# Minibinder edits against a Streptomyces carboxypeptidase regulatory-like domain

The target was a carboxypeptidase regulatory-like domain-containing protein from Streptomyces, possibly just one domain of it. Its site spanned strands and loops, combining hydrophobic, small polar and positively charged side chains.

Target sequence: MADEIGAEALIIRGRVRDSLGVALPRAVVTLSGAGGGRHLVKTRSAEDGGFTVIAPTHGEYLLAAFSPQLGSQSVAVRLDGRPVEVEFHIDVPGVPGVVPET

Starting minibinder, 76 residues: SKEDEEELLRLARRAGLSEEDARAVLRAVKEGTTVTVIMANGEPMTFTFDAKGPGAMNHAIAFWEYLVEEMEAAAQ

The predicted pose of the binder on its target:
């Protein structure tokens, strides 16, 4: 069986975290066409912040993560034959964009 | 779109928002701003829409779809 979500080329996966690196469960992740508009696919992040979205075709998309009290972050994604990984870091109110570096 | 706007209002109303708060959410989505509304349980919730384009409507609709689903599941 193709339990790795069929053709890997259509998979977008990653994690949703706040700007302090803390995983954000139950964030809403949406995939839309590159120009925006109504989402084509939606999902929620897991307890570890992880998410997986399967695009309908190759092409360019807008991927966005939304946590209602923190806000959102968007990124353009191109699927061209390889799976894509995206990491979201949504800003924490009152902590102006400081992210721990390795 | 106008259809998306009406859907957002329907979802917000079904989630228990007042008409005033539902329309405030819609306005915040269209303007890309922050709004605070009173949820059905009486607690405030703040929404931050920082995307001034079409992405903010998607966030709002997807969030309210999930919220309604969760509220209805909890009511069983």
């Amino acid at each position: 069986m193709a339990d790795e979500i069929g053709a890997e080329a259509l998979i977008i996966r990653g994690r949703v975290r706040d700007s302090l690196g803390v995983a954000l469960p139950r964030a809403v992740v949406t995939l839309s066409g590159a120009g925006g508009g109504r989402h084509l696919v939606k999902t929620r992040s897991a307890e570890d912040g992880g998410f997986t979205v399967i695009a309908p075709t190759h092409g360019e998309y807008l991927l966005a993560a939304f946590s209602p009290q923190l806000g959102s972050q968007s990124v353009a994604v191109r699927l061209d034959g390889r799976p894509v990984e995206v990491e979201f870091h949504i800003d924490v109110p009152g902590v102006p964009g400081v992210v721990p570096e390795t | 779109s106008k259809e998306d706007e009406e859907e957002l209002l329907r979802l917000a109303r079904r989630a228990g928002l007042s008409e005033e708060d539902a329309r405030a959410v819609l306005r915040a989505v269209k303007e890309g701003t922050t709004v605070t509304v009173i949820m059905a349980n009486g607690e405030p919730m703040t929404f931050t829409f920082d995307a001034k384009g079409p992405g903010a409507m998607n966030h709002a609709i997807a969030f309210w779809e999930y919220l309604v689903e969760e509220m209805e599941a909890a009511a069983q």

The binder's third helix made most of the contacts, facing the target's hydrophobic Val28, Phe66 and Pro68 and its basic Arg38, Lys42 and Arg44. Each mutant was compared with its parent, the best design up to that point. All structures and binding effects here were computed, not observed experimentally.

## Aspartate 50 to threonine and isoleucine 61 to threonine

These two binder edits weakened predicted binding. In the parent, loop residue Asp50 grazed target Ser72, while Ile61 in the third helix rested against target Arg38. The mutant could not be placed reliably, and neither edit's effect was isolated.

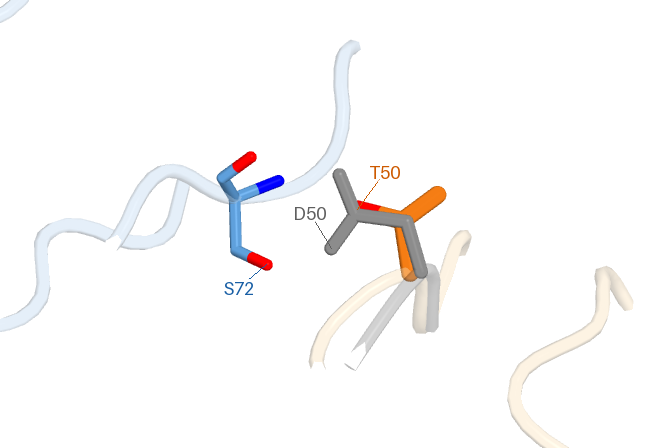
Aspartate 50 to threonine near target Ser72, overlaid on the parent's pose, with the old side chain gray, the new orange and target residues blue. Only one of the repeated predictions is pictured each time, with dashes for its possible hydrogen bonds; the text follows the consensus of the predictions, so the two can differ.

## Phenylalanine 63 to leucine

The model said leucine here weakened the interface. The binder's Phe63 had reached from the third helix to target Val28, Phe66 and Pro68. No dependable pose emerged, but leucine may have covered this hydrophobic patch less fully than the ring.

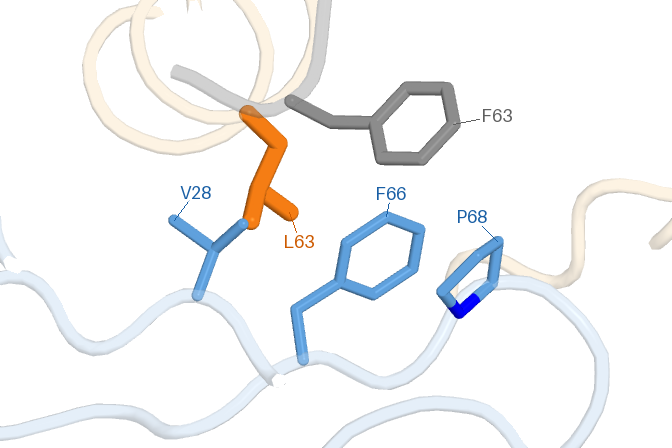
Phenylalanine 63 to leucine on the parent's pose, with target Val28, Phe66 and Pro68.

## Tyrosine 66 to tryptophan

Tryptophan at this third-helix position worsened predicted binding. The binder's Tyr66 had lain against target Val28, Lys42 and Arg44. The mutant's placement was uncertain, perhaps because the double ring was too bulky.

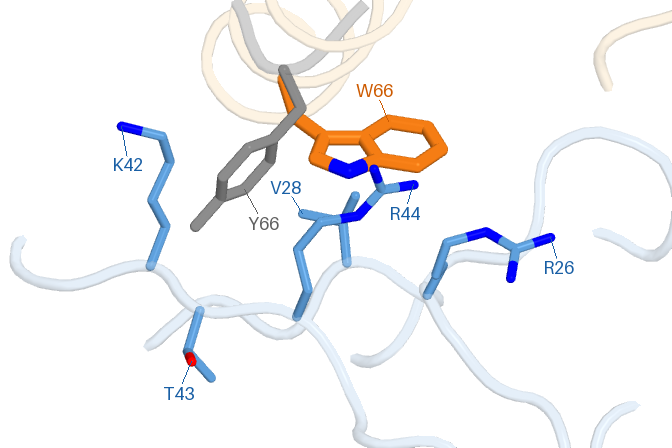
Tyrosine 66 to tryptophan on the parent's pose, near target Val28, Lys42 and Arg44.

## Tyrosine 66 to glutamine

The verdict on glutamine was poorer predicted binding, without a reliable pose. Its polar amide probably substituted badly for tyrosine's ring against target Val28 and the hydrocarbon stems of Lys42 and Arg44.

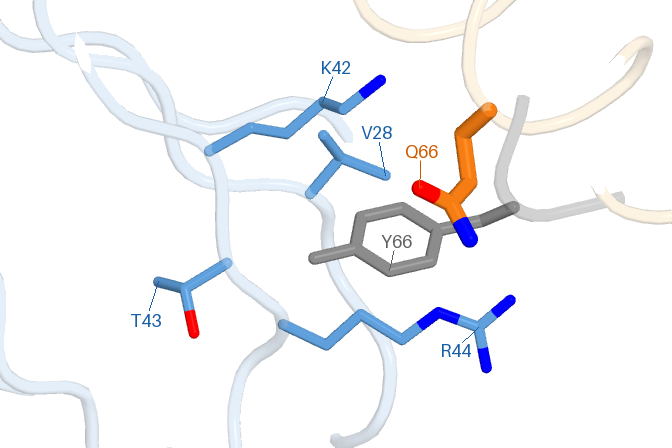
Tyrosine 66 to glutamine beside target Val28, Lys42, Thr43 and Arg44.

## Glycine 53 to aspartate

When this loop edit was modeled, the complex was stabilized. Glycine had made no lasting contact, whereas aspartate hydrogen-bonded to target Ser72 and Ser74, whose hydroxyls suit a carboxylate and probably anchored the loop. Binder Tyr66 also gained a hydrogen bond to the backbone of target Lys42. This mutant became the parent.

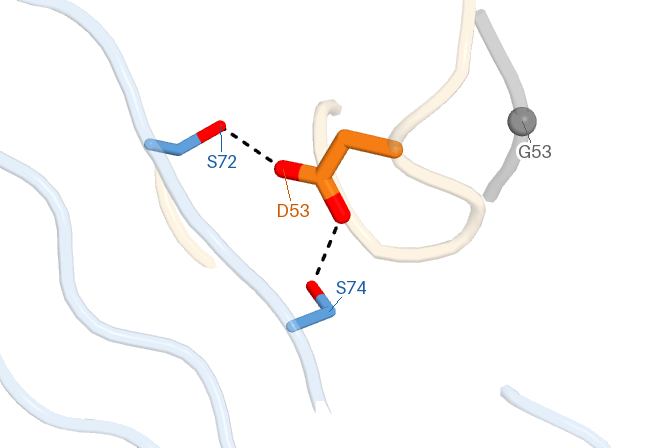
Glycine 53 to aspartate near target Ser72 and Ser74, with the old binder overlaid on the new pose.

## Threonine 46 to valine

Valine in the binder's second strand left predicted binding about as it was. Threonine had skimmed target Pro68 and Gln69; valine formed a backbone-to-backbone hydrogen bond with Gln69, which requires no polar side chain. Elsewhere, binder Ile61 met target Arg38 while binder His59 left target Ala64. The edit was not kept.

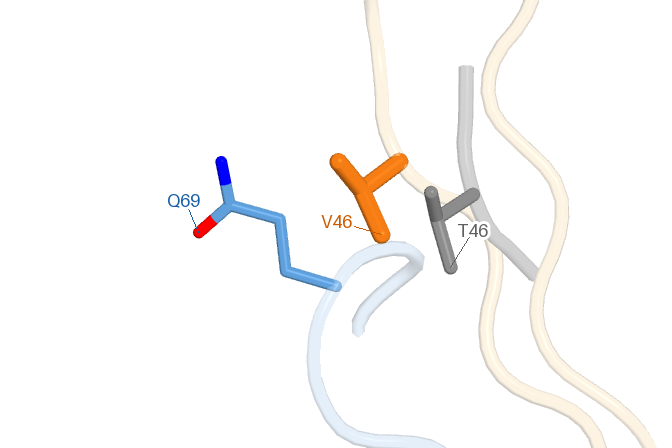
Threonine 46 to valine beside target Gln69.

## Phenylalanine 63 to arginine

According to the model, arginine greatly weakened the interface. No trustworthy pose remained, plausibly because a charged group had replaced the ring covering the target's nonpolar Val28, Phe66 and Pro68.

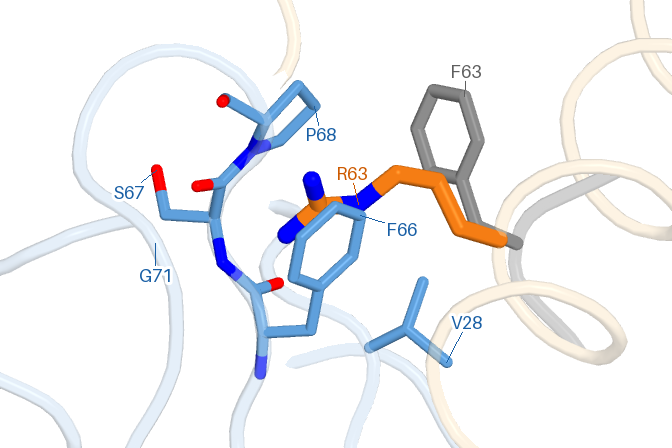
Phenylalanine 63 to arginine on the parent's pose, facing target Val28, Phe66 and Pro68.

## Glutamate 70 to glutamine

This third-helix edit was expected to worsen binding sharply. The binder's Glu70 had formed a salt bridge with target Arg44, and the mutant found no convincing placement. Glutamine is similar in size but neutral, so the missing charge was the likely cause.

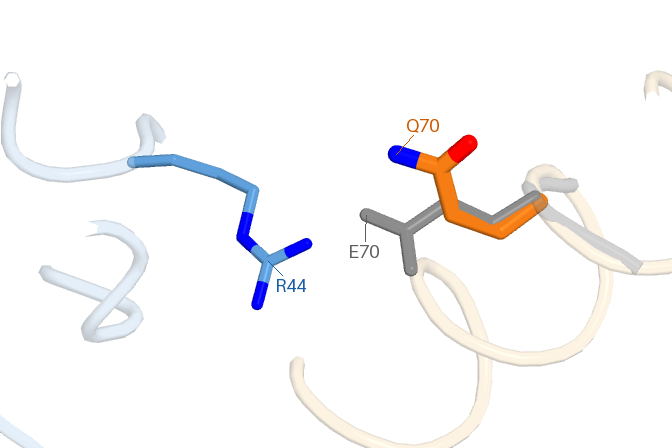
Glutamate 70 to glutamine on the parent's pose, beside target Arg44.

## Isoleucine 61 to leucine

The bottom line on leucine was essentially unaffected predicted binding. In this parent Ile61 only brushed target His39, while leucine leaned on target Arg38. The two hydrophobic isomers apparently served similarly, and isoleucine stayed.

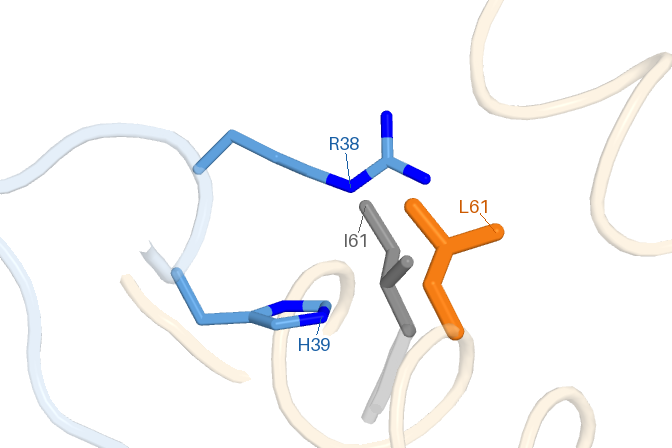
Isoleucine 61 to leucine with target Arg38 and His39.

## Alanine 62 to serine

When serine was modeled here, the complex was strongly destabilized. Ala62, in the binder's third helix, had sat against target Lys42. The mutant had no reliable pose; burying a hydroxyl without a partner may have been costly.

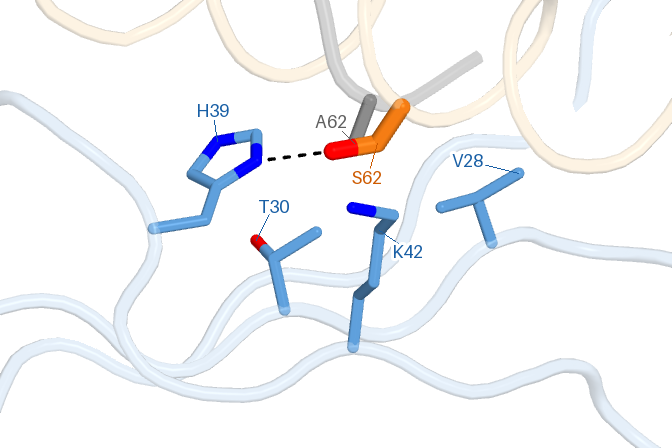
Alanine 62 to serine among target Val28, Thr30, His39 and Lys42.

## Proline 54 to histidine

This binder loop edit left predicted binding roughly unchanged. Proline had lightly touched target Leu62, and histidine found no steady partner. Binder Asp53 lost its bond to target Ser74, and binder His59 its contact with target Ala64, apparently at little cost. The parent was retained.

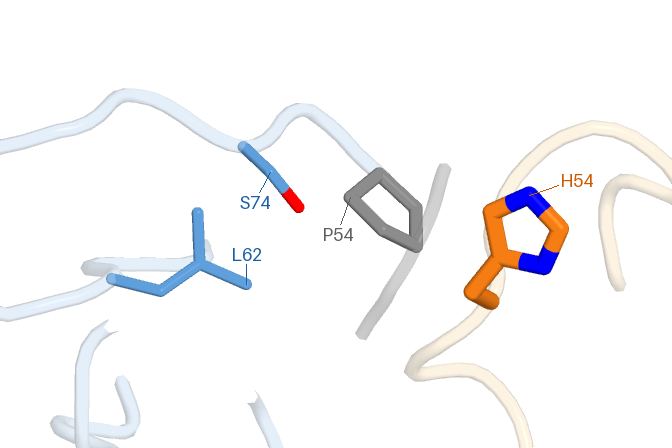
Proline 54 to histidine near target Leu62 and Ser74.

## Aspartate 50 to histidine and alanine 62 to histidine

The model indicated a much weaker interface for this pair. Binder Asp50 had no persistent contact, whereas Ala62 abutted target Lys42. Crowding at position 62 was plausible, but the mutant's pose was uncertain and neither histidine was tried alone.

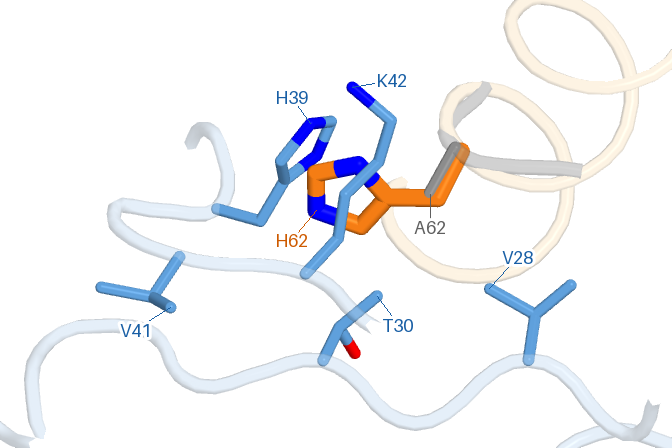
Alanine 62 to histidine on the parent's pose, near target Val28, Thr30, His39 and Lys42.

## Tyrosine 66 to leucine

Leucine here improved predicted binding greatly. It kept tyrosine's packing against target Val28, Lys42, Thr43 and Arg44 while giving up the hydrogen bond to the Lys42 backbone. Given the tryptophan and glutamine results, a compact hydrophobic side chain seemed to fit best.

Binder Ile61 also settled against target Arg38 and His39, and binder Glu69 gained a salt bridge to target Lys42, although contacts with target Ala64, Gly71 and Ser74 lapsed. This mutant became the parent.

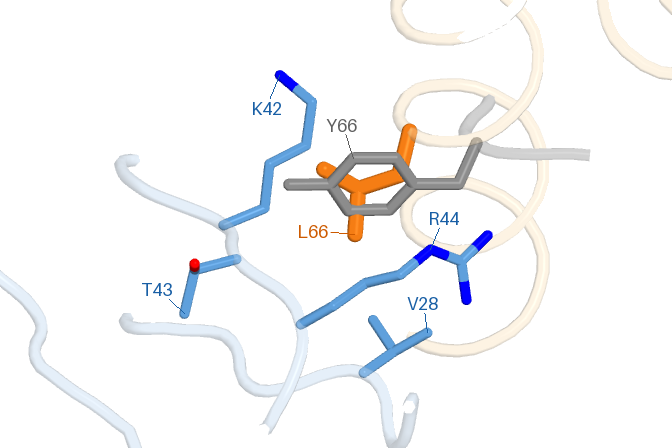
Tyrosine 66 to leucine against target Val28, Lys42, Thr43 and Arg44.

## Phenylalanine 49 to arginine and glutamate 70 to aspartate

The upshot of this pair was far poorer predicted binding. Binder loop residue Phe49 had packed against target Phe66, whereas arginine held no stable contact. Asp70 preserved the parent's salt bridges to target Arg26 and Arg44 but lost its packing against Arg44. Hydrogen bonds to target Gly37, Gln69 and Ser72 also disappeared. Either the missing ring or the shorter acid could have contributed.

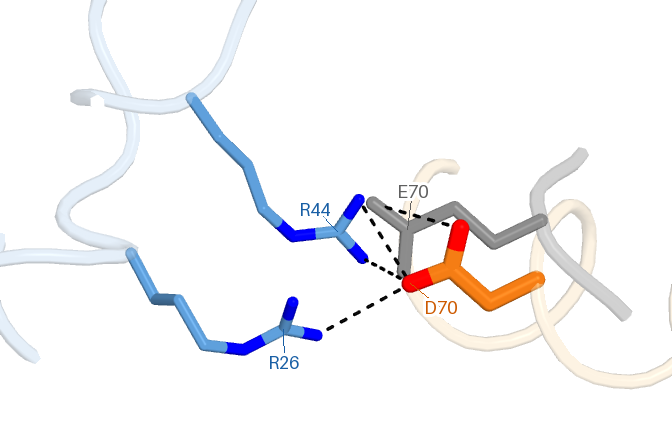
Glutamate 70 to aspartate with target Arg26 and Arg44.

## Glycine 55 to glutamine and histidine 59 to asparagine

When these edits were modeled together, the complex was stabilized. Where glycine had no steady contact, Gln55 reached from the binder's loop to target Gly36, Gly37 and Leu62, hydrogen-bonding to Ser32 and the Gly37 backbone. In the third helix, Asn59 kept histidine's contact with target Phe66 and hydrogen bond to Ser72.

Binder Thr46 and Asn58 gained hydrogen bonds to target Gln69 and Thr30 respectively, while some packing against target His39 was lost. Neither edit could be credited alone, and both entered the parent.

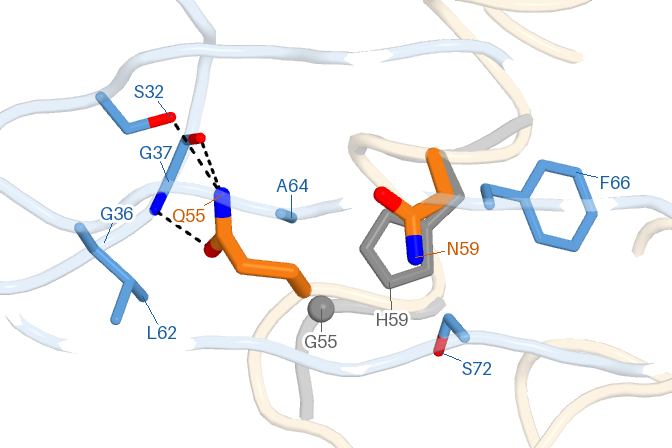
Glycine 55 to glutamine and histidine 59 to asparagine, with target Ser32, Gly37, Leu62, Phe66 and Ser72.

## Glutamine 55 to histidine

Histidine in this binder loop severely weakened predicted binding. Of glutamine's partners it kept only target Leu62, and binder Asn58 lost contacts with target Thr30 and Gly37. The rigid ring probably could not reproduce the flexible glutamine's hydrogen bonds.

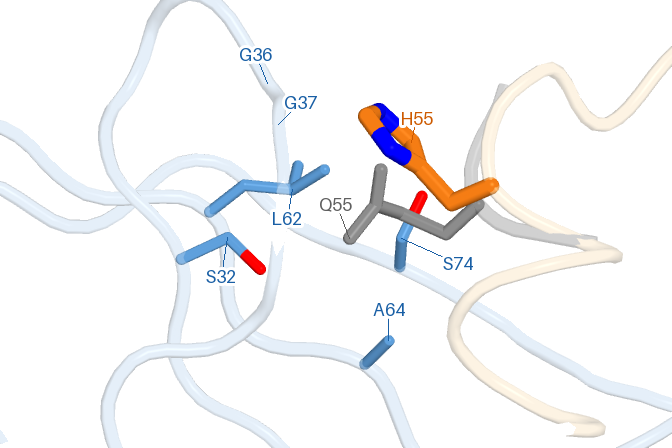
Glutamine 55 to histidine near target Ser32, Gly36, Gly37 and Leu62.

## Glutamine 55 to serine and glutamate 70 to phenylalanine

The model said this pair greatly weakened the interface, leaving no dependable pose. Serine was probably too short to span target Ser32 and Gly37, and phenylalanine could not form salt bridges with target Arg26 and Arg44. Their separate costs were unknown.

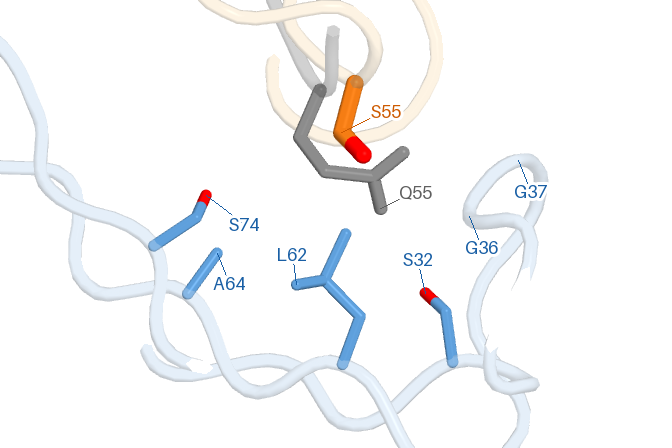
Glutamine 55 to serine on the parent's pose, near target Ser32, Gly36, Gly37 and Leu62.

## The best design and what the predictions favored

The best design carried Asp53, Gln55, Asn59 and Leu66. Its predicted binding was far better than the start's, and its interface was modeled with confidence.

Final sequence: SKEDEEELLRLARRAGLSEEDARAVLRAVKEGTTVTVIMANGEPMTFTFDAKDPQAMNNAIAFWELLVEEMEAAAQ

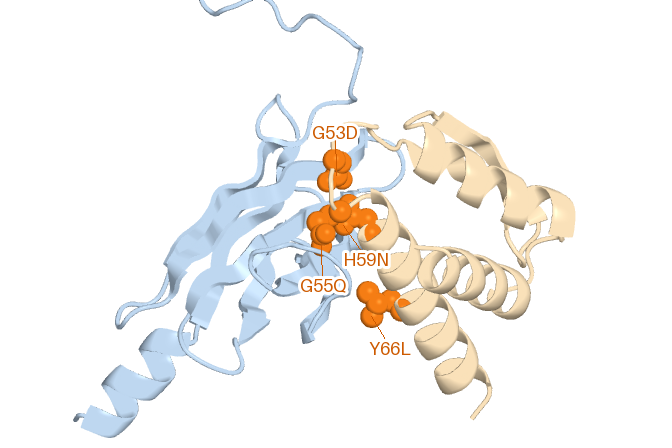
The final complex, with the target pale blue, the binder pale orange and side chains differing from the start as orange spheres.

On the binder's third helix, the predictions favored phenylalanine at 63 over target Val28, Phe66 and Pro68, with small alanine at 62 and compact leucine at 66 nearby. Glutamates at 65 and 69 paired with target Lys42, and glutamate at 70 with target Arg26 and Arg44. Binder Phe49 added aromatic packing against target Phe66.

The target's serines and loop backbone were best met by hydrogen-bonding side chains: aspartate at binder position 53 and glutamine at 55, accompanied by asparagines at 58 and 59. Binder positions 46, 54 and 61 tolerated the single edits tried. The predictions argued against leucine or arginine at 63, serine at 62, tryptophan or glutamine at 66, histidine at 55, and losing the charge at 70.